# Fitting a minibinder to a GNAT acetyltransferase

This site poses a problem of mixed chemistry. Aromatic and aliphatic side chains, which favor burial, lie among charged and polar groups that need partners once water is displaced. A binder must cover the former while satisfying the latter, across both helices and loops.

The target is a GNAT family acetyltransferase from Caenispirillum salinarum: MHVFPDGQVAGFRLRPQRDQDDMPFLVSLMSSAREAERAFFPGDASHWRMLMDQQARAQTHHYRAAYPGASMDILEHDGQGAGRLCLHQRNDAILVLDIVIIPGLRGRGHGGAILRAVMDAAAGRGQAVRLHVIGHNPARRLYERLGFRTVGDDGLRLAMEWRALPH

The starting design is a helical minibinder of 88 residues: DLLFFFNLASFSSKSKTAAKALKKFLKKLKKKVDKKGIKSKEAKKFLKKAYKRVEKLSDSDEDTISDELYPLFMDAFSFYYHHIKKKK

Structure prediction before any mutation:
């Protein structure tokens, strides 16, 4: 069962990712998310595109293999690709594998609104929300403001968790 | 010189060559972190764990190296950006 069976979240429409058809969009989405880093990349633009293509393909392969049954959805706004949301529902938690928005919509609270909708769905089911984040990722501050706490640290990534307060 | 090894790792078609290049990148990155006086325990832990992971991968089969090395490239580069190049 998908976390959002109505196919909508925070004003976005959800549709299942089509791995081959959506790959150009996923590559552009990953490249845009790393734009600040791109300026310090030692290769040229074609090398950057090749690396982003390898990374986007490997990420999809990894999610499919490691989290069978996870929902991998394109977020749509006005019928156009606007982002990606990947969720894996477990017995005790909803795992947020990926949440990313196109640059034109960043900084408008959409990421927080999507994450709050996931948190509301989890609370309605008595589940936690879990995610992993590299310690230097600026999104960590947003997660902390929303009430996520670090519950694990393997040195490479922080495991963070949110739970609704008990009644 | 530091970015030379990252570039070599990202171009390499041989996974063991890429792992060795990334290992050298991480070693030089640690020296740069120390030189800049970065004292963050999280940063030092990341570099230690990333280096140890790449070292272990050097002894693994090709499929394991290919699958696990890809996130380490970008994690290491993201670390470089955020701790060395990004202005606060």
């Amino acid at each position: 069962m998908h976390v959002f069976p109505d196919g909508q979240v925070a004003g976005f429409r959800l549709r299942p990712q089509r791995d081959q058809d959506d790959m150009p969009f996923l590559v552009s989405l990953m490249s845009s998310a790393r734009e600040a880093e791109r300026a310090f990349f030692p290769g040229d633009a074609s090398h950057w595109r090749m690396l982003m293509d390898q990374q986007a393909r490997a990420q999809t392969h990894h999610y499919r293999a490691a989290y069978p049954g996870a929902s991998m959805d394109i977020l749509e706004h006005d019928g156009q690709g606007a982002g990606r949301l990947c969720l894996h529902q477990r017995n005790d938690a909803i795992l947020v594998l990926d949440i990313v928005i196109i640059p034109g919509l960043r900084g408008r609270g959409h990421g927080g609104a999507i994450l709050r909708a996931v948190m509301d769905a989890a609370a309605g089911r008595g589940q936690a929300v879990r995610l992993h984040v590299i310690g230097h990722n600026p999104a960590r501050r947003l997660y902390e403001r929303l009430g996520f706490r670090t519950v694990g640290d393997d040195g490479l990534r922080l495991a963070m968790e949110w739970r609704a307060l008990p009644h | 010189d530091l970015l030379f090894f990252f570039n070599l790792a990202s171009f390499s078609s041989k996974s063991k060559t890429a792992a060795k290049a990334l290992k050298k990148f991480l070693k030089k990155l640690k020296k740069k972190v120390d030189k800049k006086g970065i004292k963050s325990k999280e940063a030092k832990k990341f570099l230690k764990k990333a280096y140890k992971r790449v070292e272990k991968l050097s002894d693994s089969d090709e499929d394991t190296i290919s699958d696990e090395l890809y996130p380490l490239f970008m994690d290491a580069f993201s670390f470089y950006y955020h701790h060395i190049k990004k202005k606060k």

All structures and binding changes here come from computation, not from experiment. Each round makes replacements in the parent, the best design so far, and is judged against it.

## Helices 1, 3 and 4 against the target's loops

Round 1 changes binder Phe11 to Asp and Phe79 to His. Phe11 rests on target His47, while Phe79 only grazes target His136. Under these replacements, predicted affinity hardly moves, and the parent stays. Asp11 has no lasting partner, whereas His79 lies against target His136 and Leu156 and hydrogen-bonds to the Leu156 backbone. Elsewhere, binder Glu42 loses its salt bridge to target Arg140. Gains and losses may cancel.

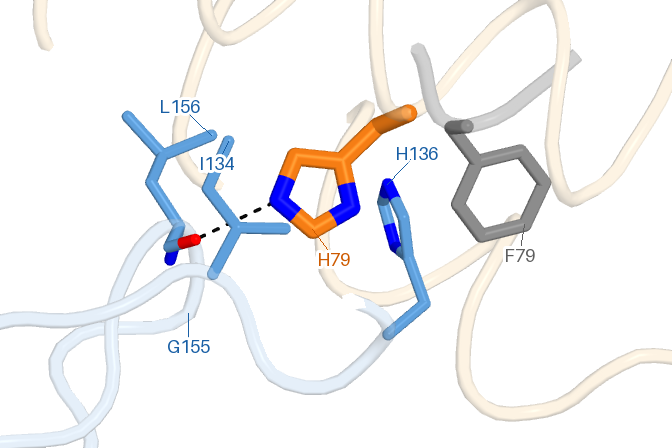
Binder Phe79 to His near target His136 and Leu156, with the old side chain gray, the new one orange and target residues blue. Only one of the repeated predictions is pictured each time, with dashes for its possible hydrogen bonds; the text goes by what most predictions agree on, which may be fewer bonds.

Round 2 changes binder Glu42 to Asn and Leu72 to Phe. Glu42 pairs with target Arg140, and Leu72 brushes target Leu156. The computed verdict is a large setback. Phe72 settles against Leu156, but neutral Asn42 holds no steady contact. The missing salt bridge is a tempting explanation, yet round 1 lost it without a net penalty, so the bulkier Phe72 may also be responsible.

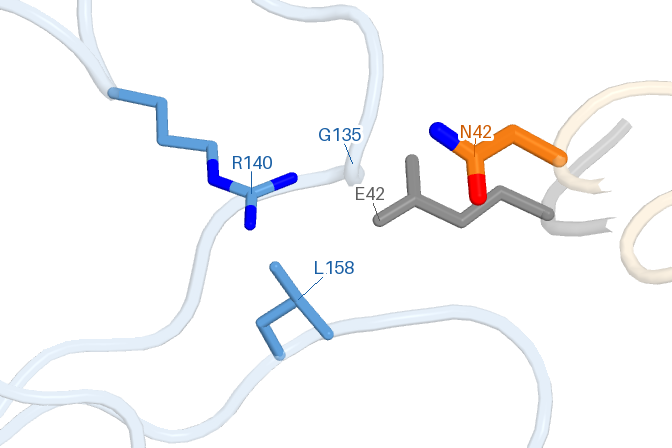
Binder Glu42 to Asn, with target Gly135, Arg140 and Leu158.

Round 3 changes binder Lys49 to Tyr and Lys85 to Tyr. Lys49 lies on target Gly155 and Leu156, and Lys85 on target Phe40. With these replacements, the binder is expected to bind less tightly. Both tyrosines keep those contacts, and Tyr85 adds a hydrogen bond to the backbone of target Ala39, while the salt bridge to target Arg140 disappears. Flexible lysines may suit these spots better than rigid rings, although neither replacement is tested alone.

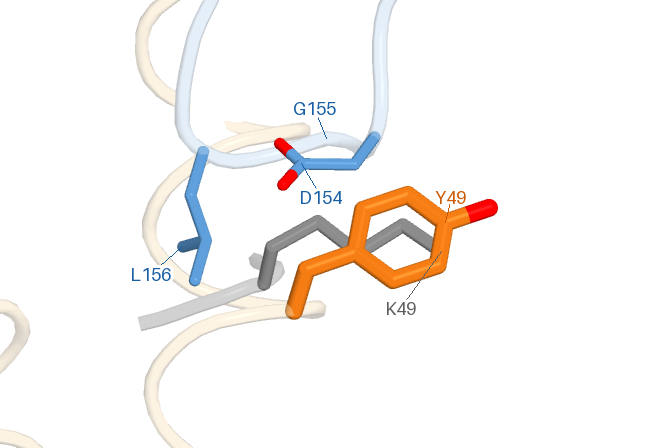
Binder Lys49 to Tyr beside target Asp154, Gly155 and Leu156.

Round 4 changes binder Phe6 to Trp and Lys49 to Pro. Phe6 meets target Phe41, and Lys49 covers target Gly155 and Leu156. Predicted affinity falls sharply. The binder can no longer be placed reliably, so there are no new contacts to read. Proline lacks the amide hydrogen that a helix needs and plausibly disrupts helix 3, but the larger Trp6 could contribute too.

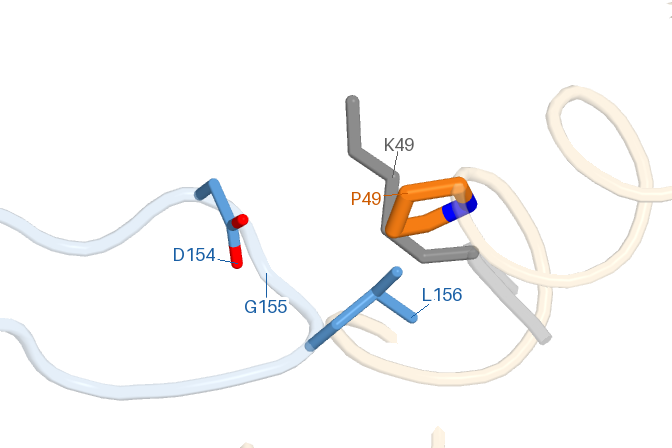
Binder Lys49 to Pro, with target Asp154, Gly155 and Leu156.

Round 5 changes binder Phe79 to Tyr, at a position that skims target His136. In the prediction, this is a setback. Tyr79 makes the same marginal contact, so the interface does not explain the loss. One possibility is that the added hydroxyl gives up water without finding a partner.

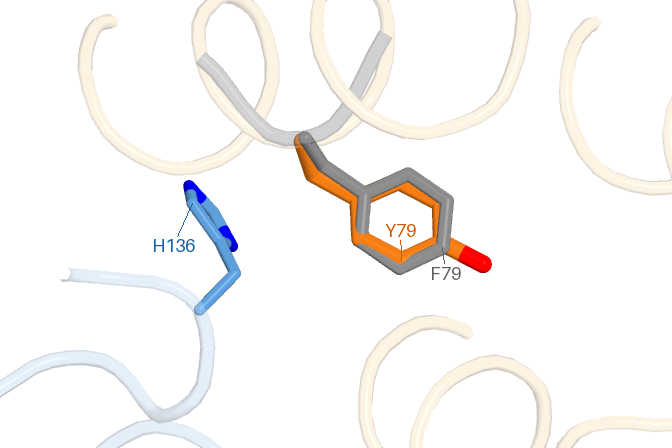
Binder Phe79 to Tyr next to target His136.

Round 6 changes binder Phe6 to Tyr, where the ring leans on target Phe41. The binder is expected to bind about as tightly, and the parent is retained. Tyr6 preserves the aromatic contact, suggesting that this position has room for a hydroxyl but little use for it.

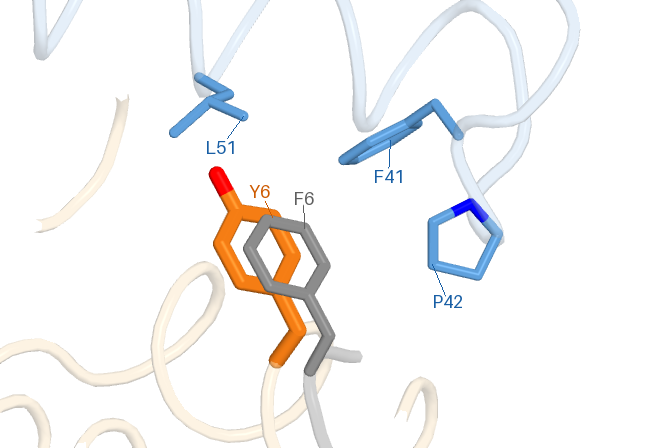
Binder Phe6 to Tyr among target Phe41, Pro42 and Leu51.

## Charged groups and their neighbors

Round 7 changes binder Lys45 to Glu and Phe79 to Leu. Lys45 forms a salt bridge with target Asp153 and touches Gly155, while Phe79 is at the fringe of target His136. Modelled affinity moves downward. Glu45 keeps only the Gly155 contact and Leu79 remains peripheral, though binder Phe46 and Lys49 gain hydrogen bonds to the target's loop backbone. Placing an acid near Asp153 is a likely cost, but Leu79 cannot be cleared.

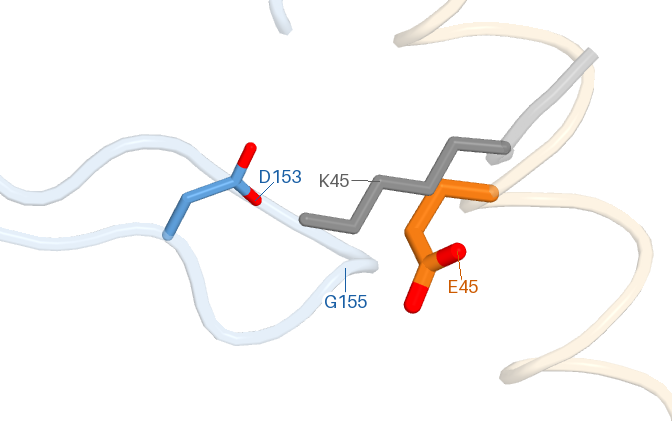
Binder Lys45 to Glu near target Asp153 and Gly155.

Round 8 changes binder Asp75 to Asn. The aspartate sits against target Ile134 and pairs with target Arg157. The computed result is a setback. Asn75 still touches Ile134, but the salt bridge is gone. Because the two side chains are nearly the same size, the comparison suggests that the negative charge matters.

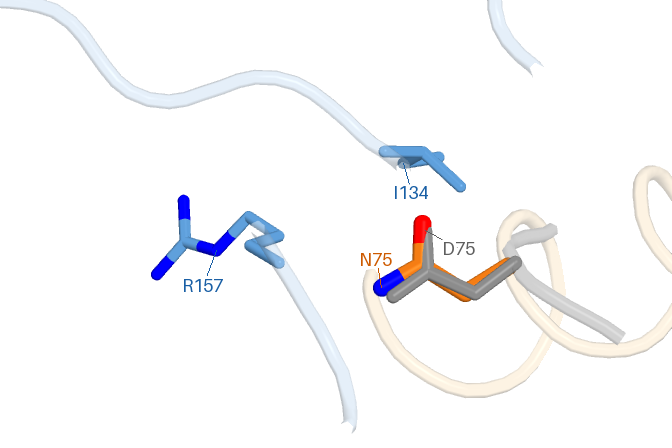
Binder Asp75 to Asn, with target Ile134 and Arg157.

Round 9 changes binder Phe11 to Ala and Ser78 to Arg. Phe11 contacts target His47, and Ser78 hydrogen-bonds to target Glu37 and His136. The binder is expected to bind less tightly. Ala11 scarcely reaches His47. Arg78 forms a salt bridge with Glu37, but also brings its positive charge close to target Arg34. Repulsion and lost packing could both contribute; a new ion pair must be judged together with its surroundings.

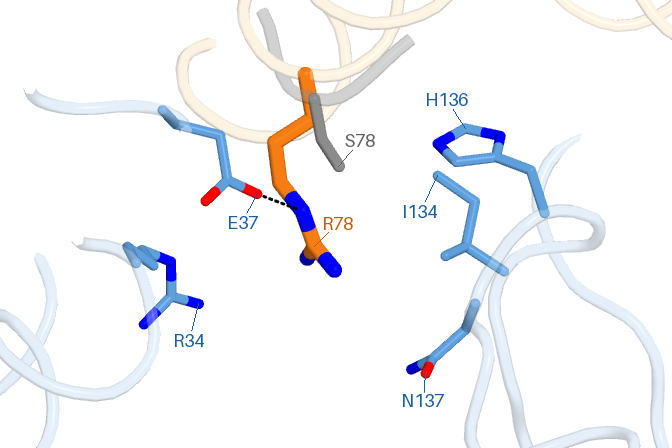
Binder Ser78 to Arg among target Arg34, Glu37 and His136.

Round 10 changes binder Lys45 to Arg and Phe46 to Lys. Lys45 engages target Asp153 and Gly155, and Phe46 lies against target Leu156. Under this pair, predicted affinity drops steeply. No trustworthy arrangement of the complex emerges. Arg45 conserves charge, whereas Lys46 introduces one beside a hydrophobic residue on an already lysine-rich helix. That makes Lys46 a reasonable suspect, without isolating it.

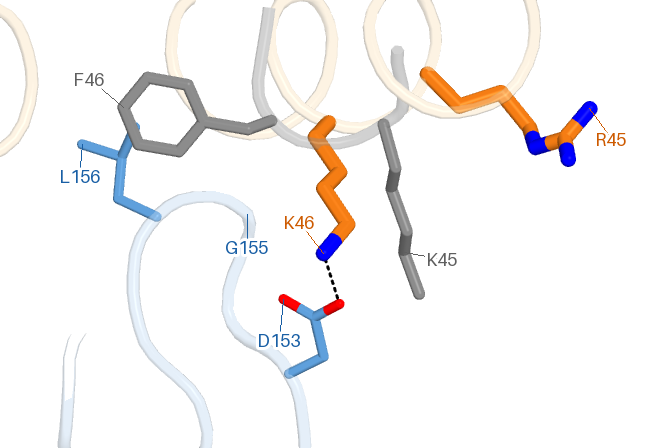
Binder Lys45 to Arg and Phe46 to Lys, with target Asp153, Gly155 and Leu156.

Round 11 changes binder Asp75 to Glu, again at the position touching target Ile134 and Arg157. The prediction is another setback. Glu75 retains both the packing and the salt bridge, so the contacts alone give no reason. Its extra methylene may impose a less comfortable geometry. Taken with round 8, this suggests that both charge and length count.

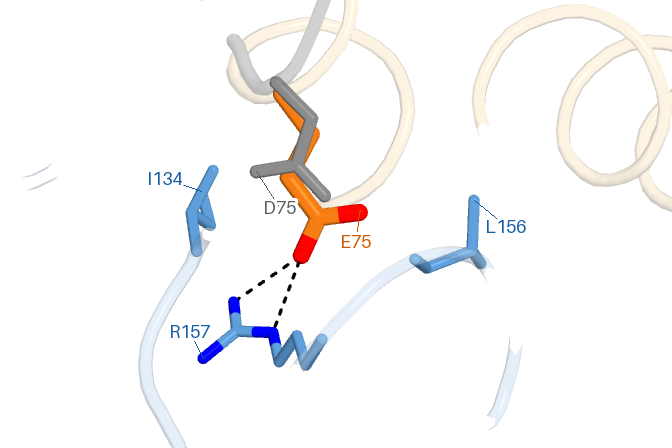
Binder Asp75 to Glu beside target Ile134, Leu156 and Arg157.

## Backbone and side-chain partners around Pro42 and Gln55

Round 12 changes binder Asn7 to Arg and Tyr70 to Gln. Asn7 touches target Pro42, and Tyr70 makes a backbone hydrogen bond with target Gln55. With these replacements, the binder is expected to bind more tightly, and both pass into the new parent. Arg7 keeps its packing and hydrogen-bonds to the Pro42 backbone. Gln70 preserves the backbone bond, adds another hydrogen bond to Gln55, and fits against target Gln54 and Ala58. Both flexible side chains appear to find polar partners, so the credit cannot be divided.

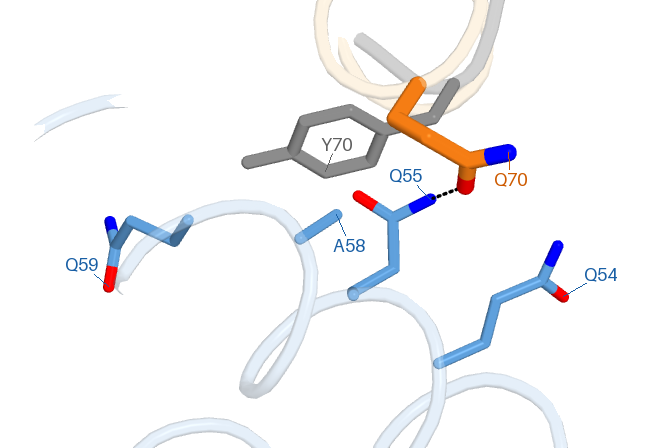
Binder Tyr70 to Gln, with target Gln54, Gln55, Ala58 and Gln59.

## The surface around target Leu156

Round 13 changes binder Phe46 to Asn. In the current parent, the ring contacts target Ile134 and Leu156. Predicted affinity is essentially unchanged, so Phe46 stays. Asn46 keeps only the Leu156 contact. Binder Lys49 leaves target Gly155 and Leu156 to form a salt bridge with Asp153, and this rearrangement may compensate for the missing ring.

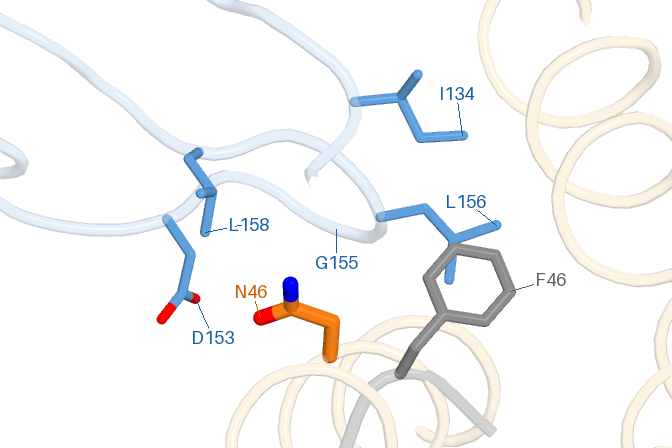
Binder Phe46 to Asn near target Ile134, Asp153 and Leu156.

Round 14 changes binder Phe46 to Tyr, starting from the same contacts with target Ile134 and Leu156. The computed change is neutral and is not carried forward. Tyr46 touches Leu156 but not Ile134, while binder Phe79 gains packing on target His136. Position 46 seems tolerant of quite different uncharged side chains.

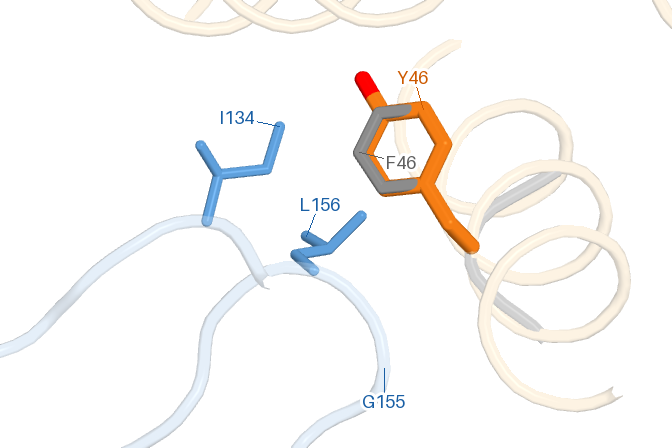
Binder Phe46 to Tyr, with target Ile134, Gly155 and Leu156.

Round 15 combines binder Phe46 to Tyr with Lys85 to Trp. Phe46 touches target Ile134 and Leu156, and Lys85 lies along target Phe40. The binder is expected to bind less tightly. Tyr46 keeps Leu156 and Trp85 keeps Phe40; binder His82 gains target Pro138, while binder Phe6 loses target Pro42. Since Tyr46 alone is neutral, Trp85 is the likelier cause, perhaps because its bulk shifts the binder.

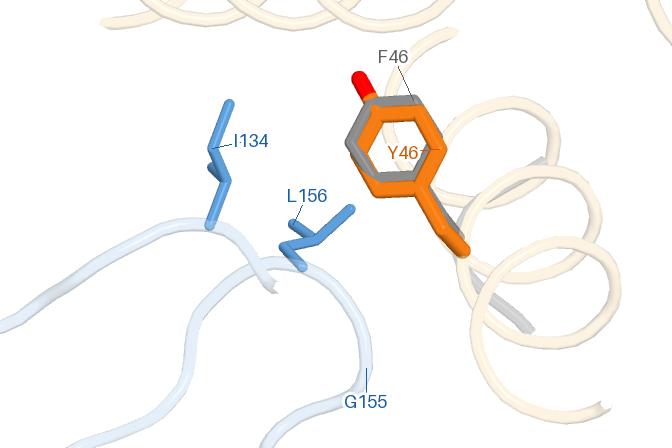
Binder Phe46 to Tyr beside target Ile134, Gly155 and Leu156.

## Helix 4 opposite the target's helical face

Round 16 changes binder Pro71 to Leu. The proline has no persistent contact with the target. Under this replacement, predicted affinity rises sharply, and the design becomes the parent. Leu71 nestles against target Ala58, Gln59 and His62. Binder Phe6 and Ser10 now reach target Leu51, and binder Arg53 reaches target Leu156, although the added Gln70 bond to target Gln55 and the Ser78 bond to target His136 lapse. Leucine probably supplies missing nonpolar surface, and removing proline may also make helix 4 more regular.

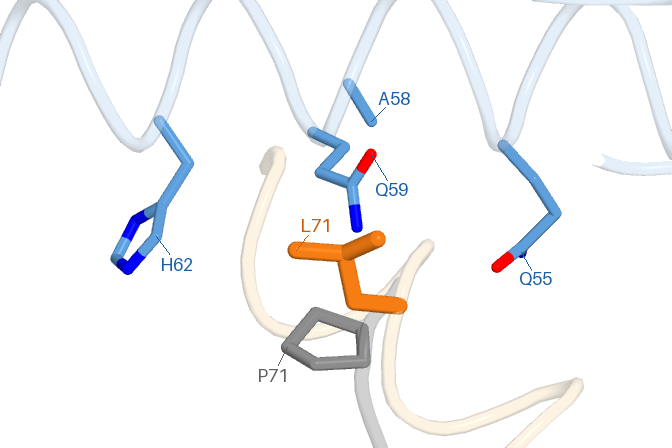
Binder Pro71 to Leu, with target Gln55, Ala58, Gln59 and His62.

## What this target wants from a binder

The best design overall carries Asn7 to Arg, Tyr70 to Gln and Pro71 to Leu. It is predicted to bind far better than the start, with a confidently modelled interface.

Its sequence is: DLLFFFRLASFSSKSKTAAKALKKFLKKLKKKVDKKGIKSKEAKKFLKKAYKRVEKLSDSDEDTISDELQLLFMDAFSFYYHHIKKKK

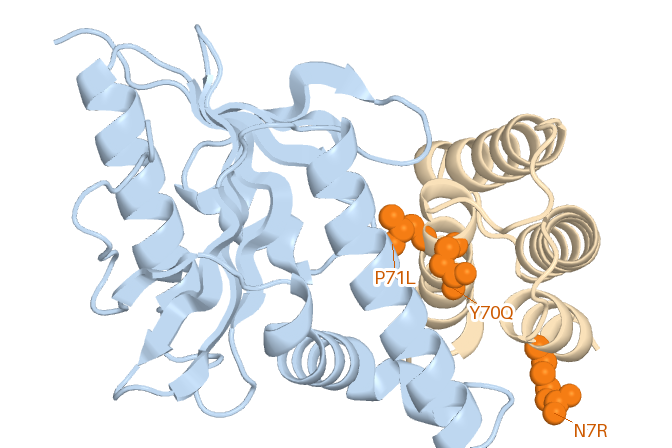
The final complex, with the target pale blue, the binder pale orange and side chains that differ from the start as orange spheres.

Binder helix 4 carries much of the modelled interface. The predictions favor leucine at 71, facing target Ala58, Gln59 and His62, and a short acid at 75, facing target Arg157. Binder Met74 lies against target Trp48, Leu51 and Met52, while binder Phe77 and Tyr81 cover target Phe40, though these three are never varied. Small, polar Ser78 bonds to target Arg34 and Glu37.

Around this core, the predictions favor binder Arg7 and Gln70 together as hydrogen-bonding side chains, and accept Phe or Tyr at 6 and Phe, Tyr or Asn at 46. More tentatively, they support keeping binder Glu42 and Lys45 opposite target Arg140 and Asp153.

The predictions disfavor neutralizing or lengthening binder Asp75, and placing Tyr at 79. Paired replacements also counsel against large rings at binder position 85, proline at 49, lysine at 46 and arginine at 78.